The site on GreA, a bacterial transcription elongation factor, poses a problem of mixed chemistry. Nonpolar side chains from its strands and a helix lie beside charged residues and a loop of threonine, proline and asparagine. A binder has to cover the greasy surface without stranding polar groups away from water.

Target sequence: MKARILKKFEDEIHQLDKELKTELPREILRAREMGDLRENAEYQAAKERQRLVESRISMLQKRVSEISLMNLDKIPHDKVGFGSRVTLKDEQGQTIVYQLVMPEDAAPEQGMISTASPIGRALVNKGEGDEVVVTTPNGKREFGIVKLTTLHDEDGDKA

Starting minibinder, 89 residues: GDEEFEREIRESAREMLPVFIRFLRRRGIPYDNLDEPVMDFIREAFFIPGFGGFPPLPPEEEMTEMQKRFVRVFTEEMKRLVREYKRRQ

Computed backbone of the complex, before any changes:
């Protein structure tokens, strides 16, 4: 359900906004009272956290806007697309889990890959049991899709 | 063989052209000095955990012959595609 997905992001935005409007101003004010603002480690840390929170809120608001404009009826139930989590198996039998995200939300170290990346593009519109082959600087990489969870699979427990 | 590998690299570059154009636009990179931008793009797109290995593509003197071939062919094809893209705009 689109509303549930949006609520999760909106809840995170709400918590970050609360931090931005309550906790961080108090920390900044407290650090100011302790001395020179340019050299105060507590002030600098608070300002850096403030910037990170503002950036995170901006990114989440973009994500909410994108999902809000999305027609979920056009997203396949059984094929890889935005928001899908895929479990791949390589030729050595090792498993890898990726989640498909927008390019600005990519965090490859955490398994969040862009739909625009080479592996992401190869996965879009594939289903469970399909194979994908990607040519890389290290040669061909072949993967089988052994598990797929789409945005429509809201609890992930459906058979 | 080597010819099949290079054909696949060129196909990959063609598929990735829209993504590479977006990569350039977001970073304000002009379309007239692309060697480093293409290298940066390859590192970002092909070297993620489980897919292309970690750490990133090594320095040129440490690259395998396969890696060097990929970089050369991908870069040449991407530069050609960007020139064609510019002409059609």
């Amino acid at each position: 359900m689109k509303a549930r997905i949006l609520k999760k992001f909106e809840d995170e935005i709400h918590q970050l906004d609360k931090e931005l409007k309550t906790e961080l101003p108090r920390e900044i004010l407290r650090a100011r009272e302790m001395g020179d603002l340019r050299e105060n480690a507590e002030y600098q840390a608070a300002k850096e956290r403030q910037r990170l929170v503002e950036s995170r809120i901006s990114m989440l608001q973009k994500r909410v806007s994108e999902i809000s404009l999305m027609n979920l009826d056009k997203i396949p139930h059984d094929k890889v697309g935005f928001g899908s989590r895929v479990t791949l198996k390589d030729e050595q039998g090792q498993t890898i889990v990726y989640q498909l995200v927008m390019p600005e939300d990519a965090a490859p170290e955490q398994g969040m890959i862009s739909t625009a990346s080479p592996i992401g593009r190869a996965l879009v519109n594939k289903g469970e049991g399909d194979e994908v082959v990607v040519t890389t600087p290290n040669g061909k990489r072949e993967f089988g899709i052994v598990k797929l969870t789409t945005l429509h699979d809201e609890d992930g427990d459906k058979a | 063989g080597d010819e099949e590998f290079e054909r696949e690299i060129r196909e990959s570059a063609r598929e990735m052209l829209p993504v590479f154009i977006r990569f350039l636009r977001r970073r304000g990179i002009p379309y007239d000095n692309l060697d480093e931008p293409v290298m940066d793009f390859i590192r970002e797109a092909f070297f993620i955990p489980g897919f292309g290995g970690f750490p990133p593509l090594p320095p040129e003197e440490e690259m395998t012959e396969m890696q060097k071939r990929f970089v050369r062919v991908f870069t040449e094809e991407m530069k050609r595609l960007v020139r064609e893209y510019k002409r059609r705009q």

All structures and effects on binding here are computed, so however reasonable they look, none is a measurement. Each step makes one substitution in the parent, the best design so far.

## Step 1: position 50

The first substitution is G to F at position 50, in a binder loop where glycine grazes the target's I96, Y98, R141 and F143. The variant ranks worse, and the parent stays. The new ring finds no lasting partner. Binder M16 and F54 gain contacts, but P49 loses its backbone hydrogen bond to target Y98 and F51 leaves target V134, suggesting that the added bulk rearranges the loop.

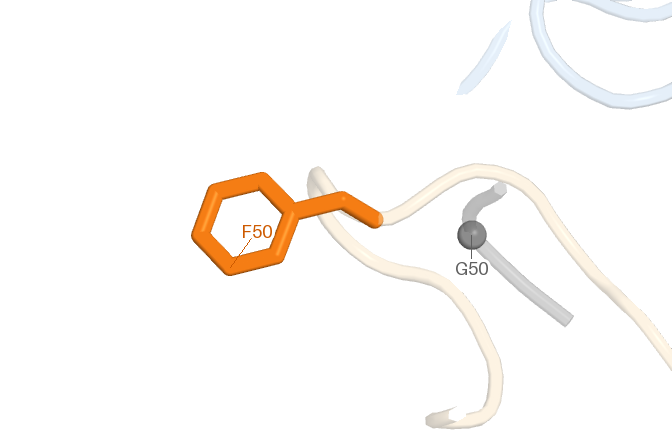
G to F at position 50, with the old binder laid onto the new pose, the old residue gray and the new orange; target residues, otherwise blue, are too distant to draw. Only one of the repeated predictions is pictured each time, with dashes for its possible hydrogen bonds; a bond that most other predictions lack is treated as absent in the text.

## Step 2: position 4

In the binder's first helix, E to I at position 4 replaces a glutamate that forms a salt bridge with target K140. Predicted affinity is essentially unchanged, and the parent is kept. Isoleucine makes no steady contact, while binder F51 and F54 shift theirs. The salt bridge seems to contribute little.

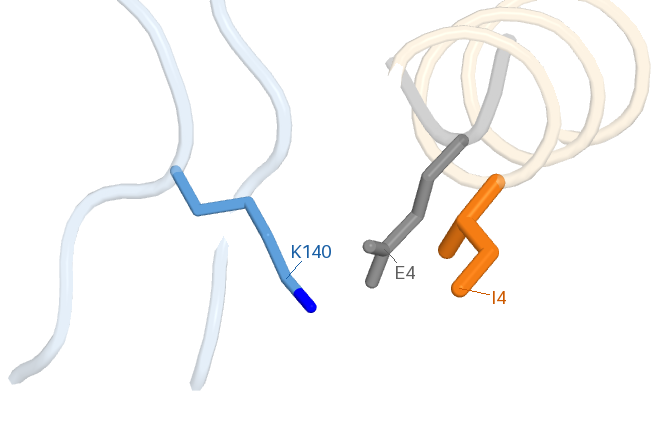
E to I at position 4, shown with target K140.

## Step 3: position 46

F to D at position 46 alters the binder's second helix, where the phenyl ring rests against target P118, T136 and P137. The substitution is predicted to weaken binding and is dropped. The complex has no reliable modelled arrangement, so new contacts cannot be read. Losing a ring that covers two prolines is a plausible cost.

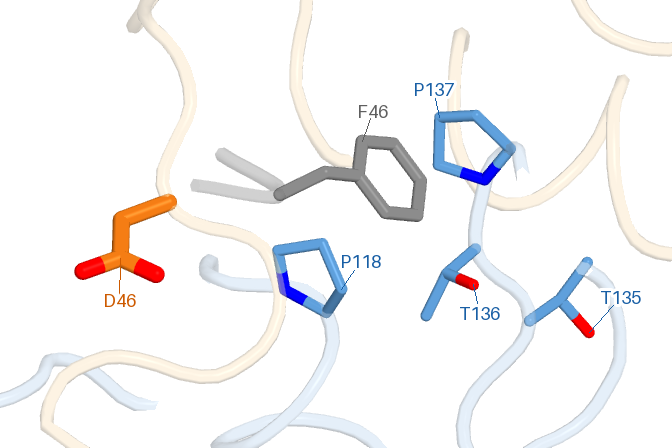
F to D at position 46, with target P118, T135, T136 and P137.

## Step 4: position 50

G to W at position 50 replaces the loop glycine that lightly brushes target I96, Y98, R141 and F143. Predicted affinity decreases, so glycine stays. The variant cannot be placed on the target with confidence. Since phenylalanine also ranks worse, the loop may need glycine's small size or its backbone freedom.

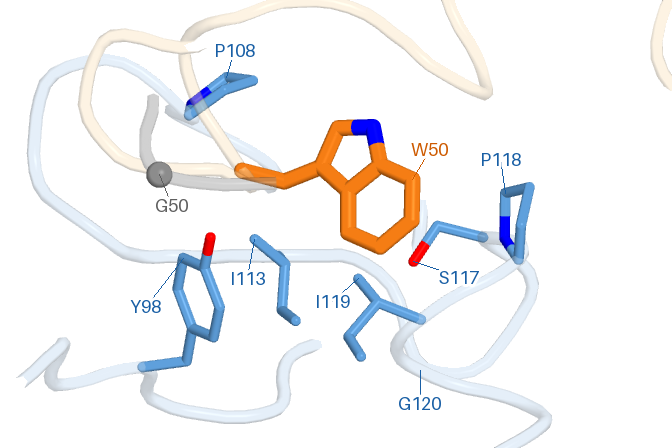
G to W at position 50, laid onto the parent's pose near target Y98, P108, I113 and S117 through G120.

## Step 5: position 46

With F to I at position 46, a branched aliphatic group takes the place of the ring lying on target P118, T136 and P137. This design ranks far worse and is set aside. Its binding geometry is uncertain, but the result suggests that hydrophobicity alone does not satisfy this position.

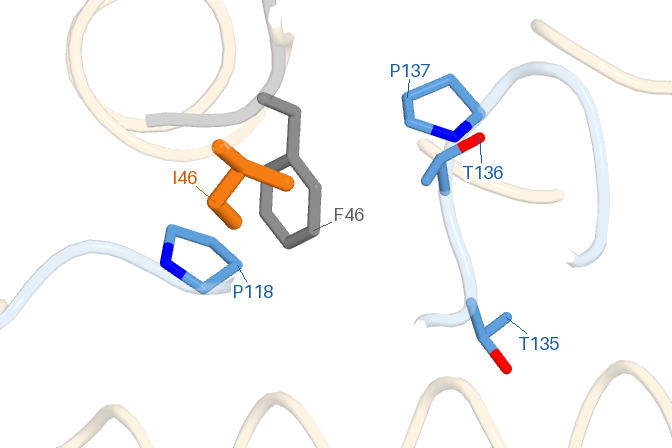
F to I at position 46, laid onto the parent's pose beside target P118, T135, T136 and P137.

## Step 6: position 46

F to L at position 46 offers the same target residues, P118, T136 and P137, a side chain that branches farther from the backbone. Predicted affinity decreases sharply, and phenylalanine is retained. Again no trustworthy pose emerges. Leucine suits helices well, so the likelier deficit is the missing flat aromatic face. Why both aliphatic residues fare worse than aspartate is unexplained.

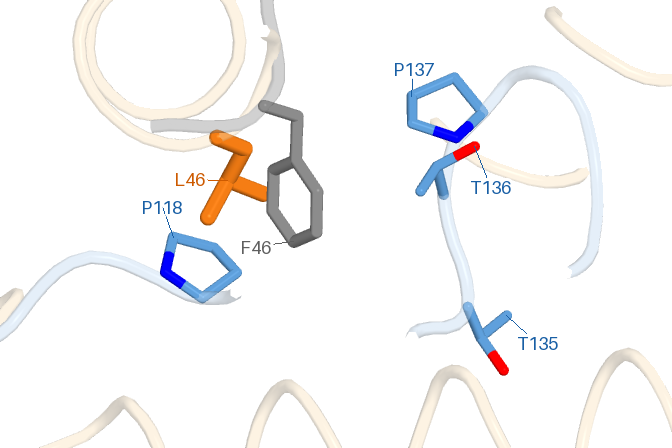
F to L at position 46, laid onto the parent's pose beside target P118, T135, T136 and P137.

## Step 7: position 70

In the binder's third helix, F to T at position 70 exchanges a ring that covers target T135, T136 and P137. The variant ranks far below the parent and is discarded. Its placement is unresolved. Threonine is probably too short and polar to cover this stretch of the target.

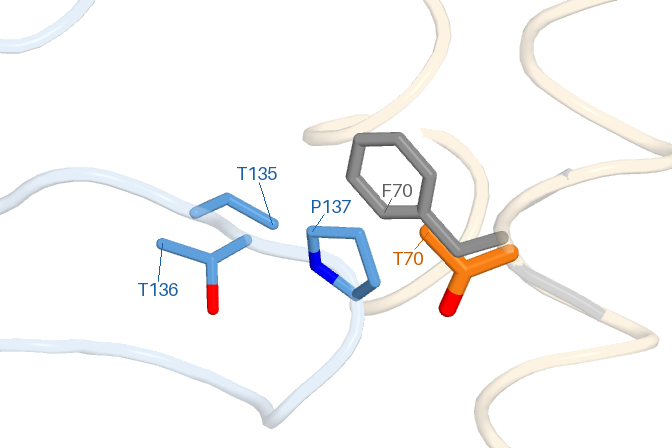
F to T at position 70, laid onto the parent's pose with target T135, T136 and P137.

## Step 8: position 46

F to Y at position 46 adds a hydroxyl to the ring that meets target P118, T136 and P137. Predicted affinity increases, and this variant becomes the parent. Tyrosine keeps the same partners, while binder F5 gains contact with target G139 and binder E8 loses its hydrogen bond to target T135. The series fits a preference for an aromatic face against proline rings. No hydrogen bond from the hydroxyl to the target appears, so the advantage over phenylalanine has no clear explanation.

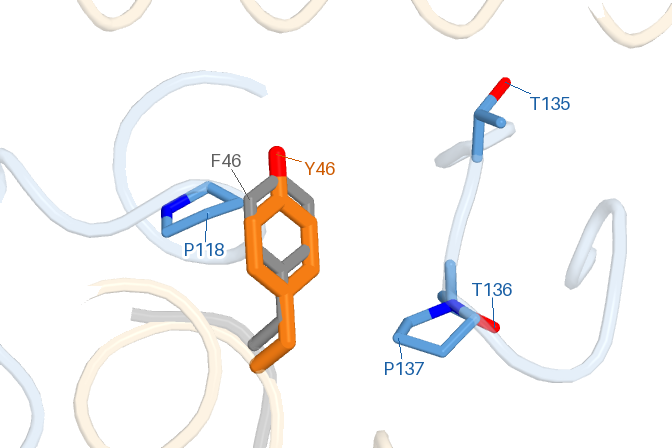
F to Y at position 46, with target P118, T135, T136 and P137.

## Step 9: position 49

P to M at position 49 changes a binder loop residue that sits against target P108 and E109 and hydrogen bonds through its backbone to target Y98. The substitution is predicted to weaken binding greatly, so proline stays. Methionine only skims target I119, and binder I48 loses contact with Y98. Proline's rigidity may hold this part of the loop in register.

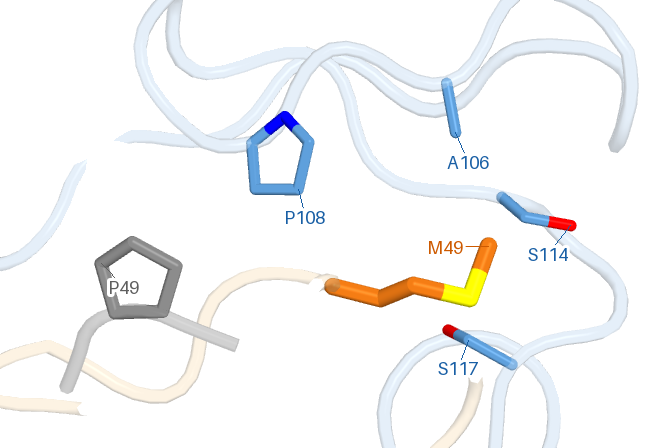
P to M at position 49, with the old binder laid onto the new pose near target A106, P108, S114 and S117.

## Step 10: position 45

A to E at position 45 replaces a methyl group on the binder's second helix that nestles against target P118. The design ranks worse and is not kept. Glutamate makes only glancing contact with target S117 and P118, although binder F51 now reaches target L88. A long, charged side chain probably fits poorly where alanine sits close to a nonpolar ring.

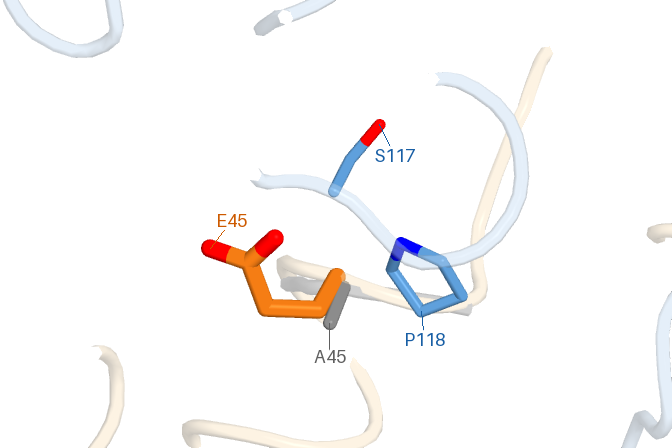
A to E at position 45, with target S117 and P118.

## Step 11: position 9

I to K at position 9 affects a residue of the binder's first helix that has only marginal contact with target T135. Predicted affinity decreases steeply, and the parent stands. No dependable arrangement is found for the complex. So faint a contact hardly explains the loss; isoleucine may instead support the binder's own helix packing, which a charge would disturb.

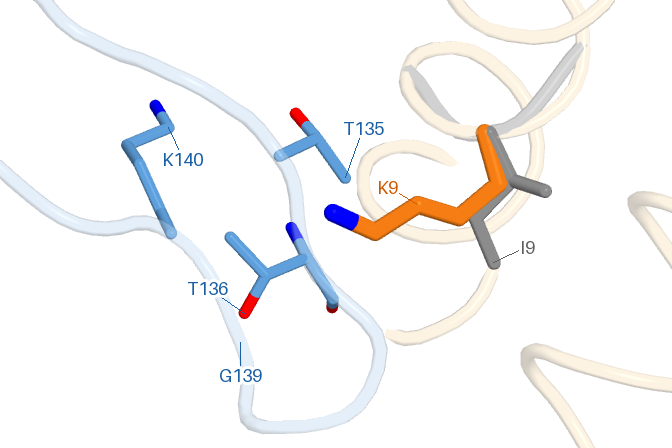
I to K at position 9, laid onto the parent's pose near target T135, T136, G139 and K140.

## Step 12: position 16

Also in the first helix, M to Q at position 16 puts an amide where methionine touches target P118 and R121. The two designs rank about equally, and methionine is retained. Glutamine still meets P118 and hydrogen bonds to the backbone of target A116. Binder E4, E8 and E15 gain interactions with target K140, T135 and R121, respectively. These gains may simply offset the cost of taking polar groups out of water.

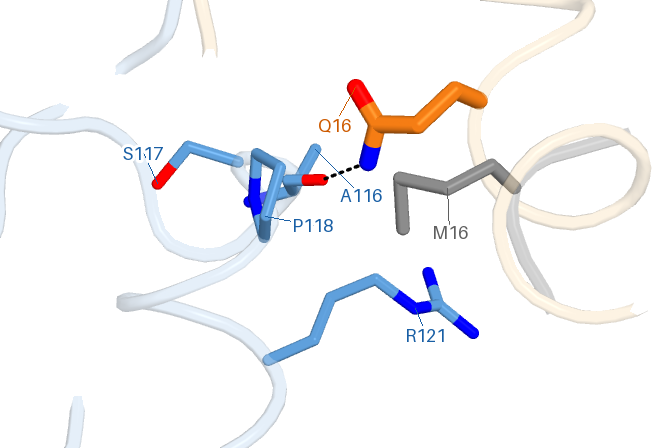
M to Q at position 16, with target A116, S117, P118 and R121.

## Step 13: position 51

F to P at position 51 replaces a binder loop residue whose ring contacts target P118, I119, V134, T136 and F143, and whose backbone hydrogen bonds to target R141. The substitution is predicted to strengthen binding and joins Y46 in the new parent. Proline merely brushes target Q94 and I96, but binder F54 now settles onto target I119 and V134. Proline likely favors a loop shape in which another phenylalanine takes over the hydrophobic patch.

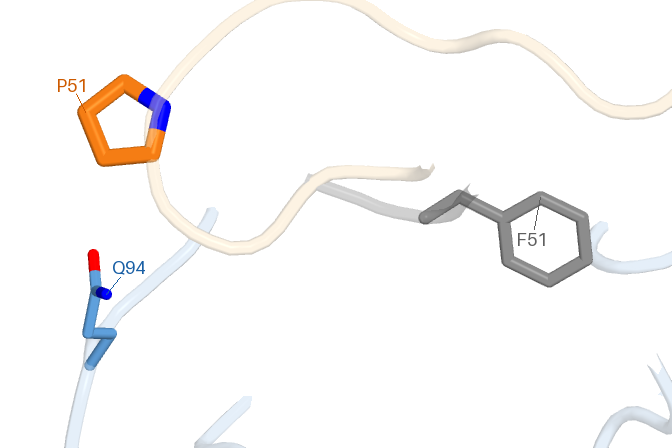
F to P at position 51, with the old binder laid onto the new pose near target Q94.

## Step 14: position 48

I to R at position 48 introduces a charge where the binder loop leans on target Y98. The result ranks far worse, so isoleucine remains. Arginine lies against target P108 instead. A compact nonpolar side chain on Y98 appears to anchor this end of the loop in a way that flexible arginine does not.

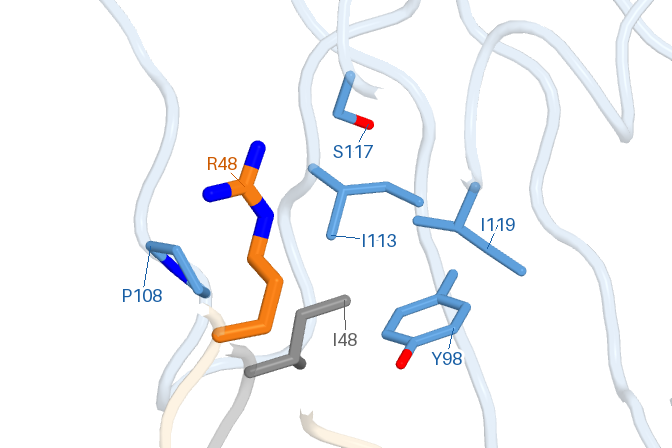
I to R at position 48, with target Y98, P108, I113, S117 and I119.

## Step 15: position 66

On the binder's third helix, M to Y at position 66 swaps out a side chain that rests on target N138. A large decrease in predicted affinity follows, and the parent is unchanged. Tyrosine contacts target P137 and G139, while binder Q67 loses its packing against P137 and binder F5 leaves G139. The ring may displace these neighbors, at a cost that new hydrogen bonds from binder E8 and the P55 backbone do not repay.

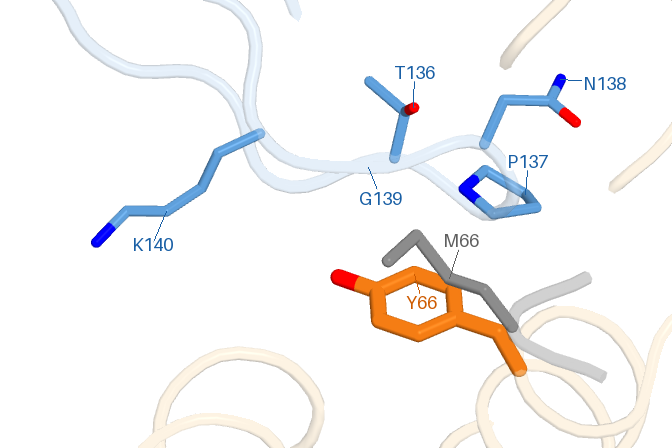
M to Y at position 66, with target T136, P137, N138, G139 and K140.

## Step 16: position 54

F to P at position 54 replaces the binder loop ring that spans target I119, V134, T136, R141 and F143. This variant ranks worse and is dropped. Proline touches target N138 instead. Binder P49 replaces I48 against target Y98, and binder Y46 loses target T136. With position 51 already proline, the loop presumably has no well-placed ring left to cover the patch.

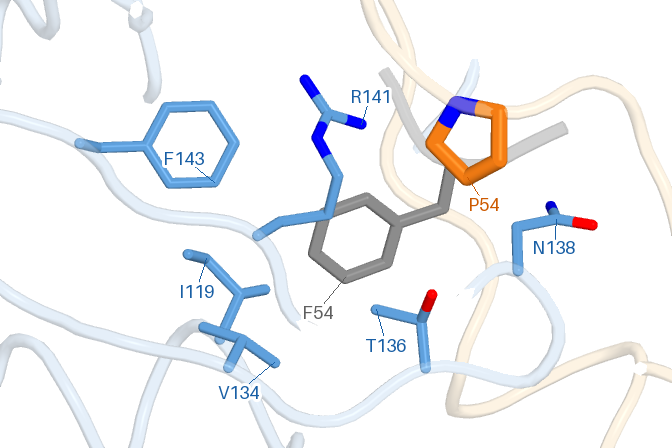
F to P at position 54, with target I119, V134, T136, N138, R141 and F143.

## Step 17: position 61

E to D at position 61 shortens an acidic binder loop residue that has no persistent partner on the target. Predicted affinity holds about level, and glutamate is kept. Aspartate also makes no lasting contact, as seems reasonable for a conservative substitution outside the interface.

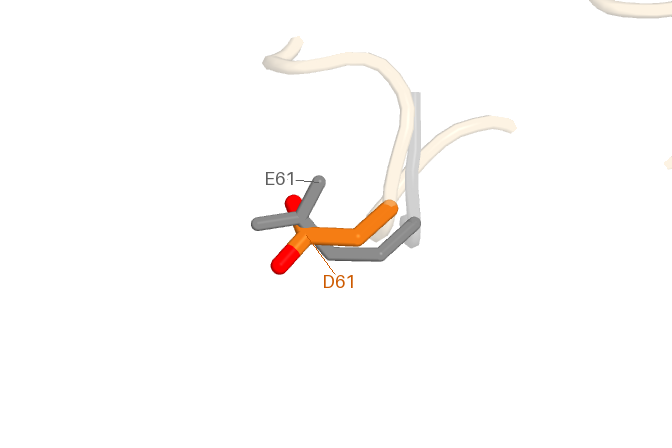
E to D at position 61, with no target residue near enough to draw.

## Step 18: position 26

R to Y at position 26 replaces an arginine in the binder's first helix that just reaches target E104. The ranking hardly moves, so the parent stays. Tyrosine forms no stable contact, which suggests that the arginine's approach to E104 adds little despite their opposite charges.

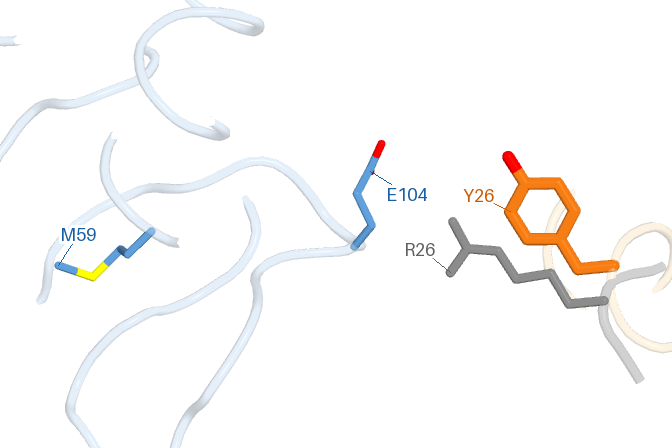
R to Y at position 26, with target M59 and E104.

## The resulting design

The best design is the parent from step 13, carrying F to Y at position 46 and F to P at position 51. It ranks far better than the start, and its interface is predicted with confidence.

Final sequence: GDEEFEREIRESAREMLPVFIRFLRRRGIPYDNLDEPVMDFIREAYFIPGPGGFPPLPPEEEMTEMQKRFVRVFTEEMKRLVREYKRRQ

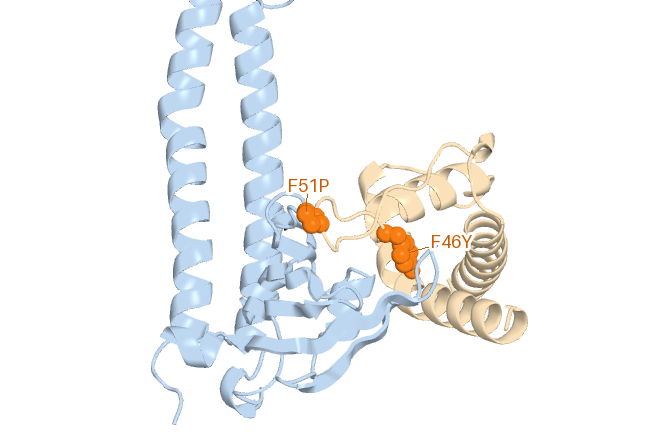
The whole final complex, with the target pale blue, the binder pale orange and the substituted side chains, Y46 and P51, as orange spheres.

The predictions favor aromatic rings around the target's T135, T136, P137 and P118. Binder position 46 does best with tyrosine, followed by phenylalanine, and position 70 strongly prefers phenylalanine to threonine. Beside these rings, they favor a small alanine at 45 and a flexible methionine at 66, next to the hydrogen bond from binder Q67 to target N138.

In the binder loop, the favored arrangement sets nonpolar I48 on target Y98, rigid P49 on target P108 and E109, and aromatic F54 on the target patch around I119, V134 and F143. Glycine at 50 and proline at 51 appear to support that shape, in which the backbones of binder G52 and G53 hydrogen bond to target R141.

Binder positions 4, 16, 26 and 61 tolerate the substitutions tried. The predictions argue against the charges tried at 9, 45, 46 and 48, large rings at 50 and 66, aliphatic replacements at 46, and giving up the proline at 49 or the aromatic rings at 54 and 70.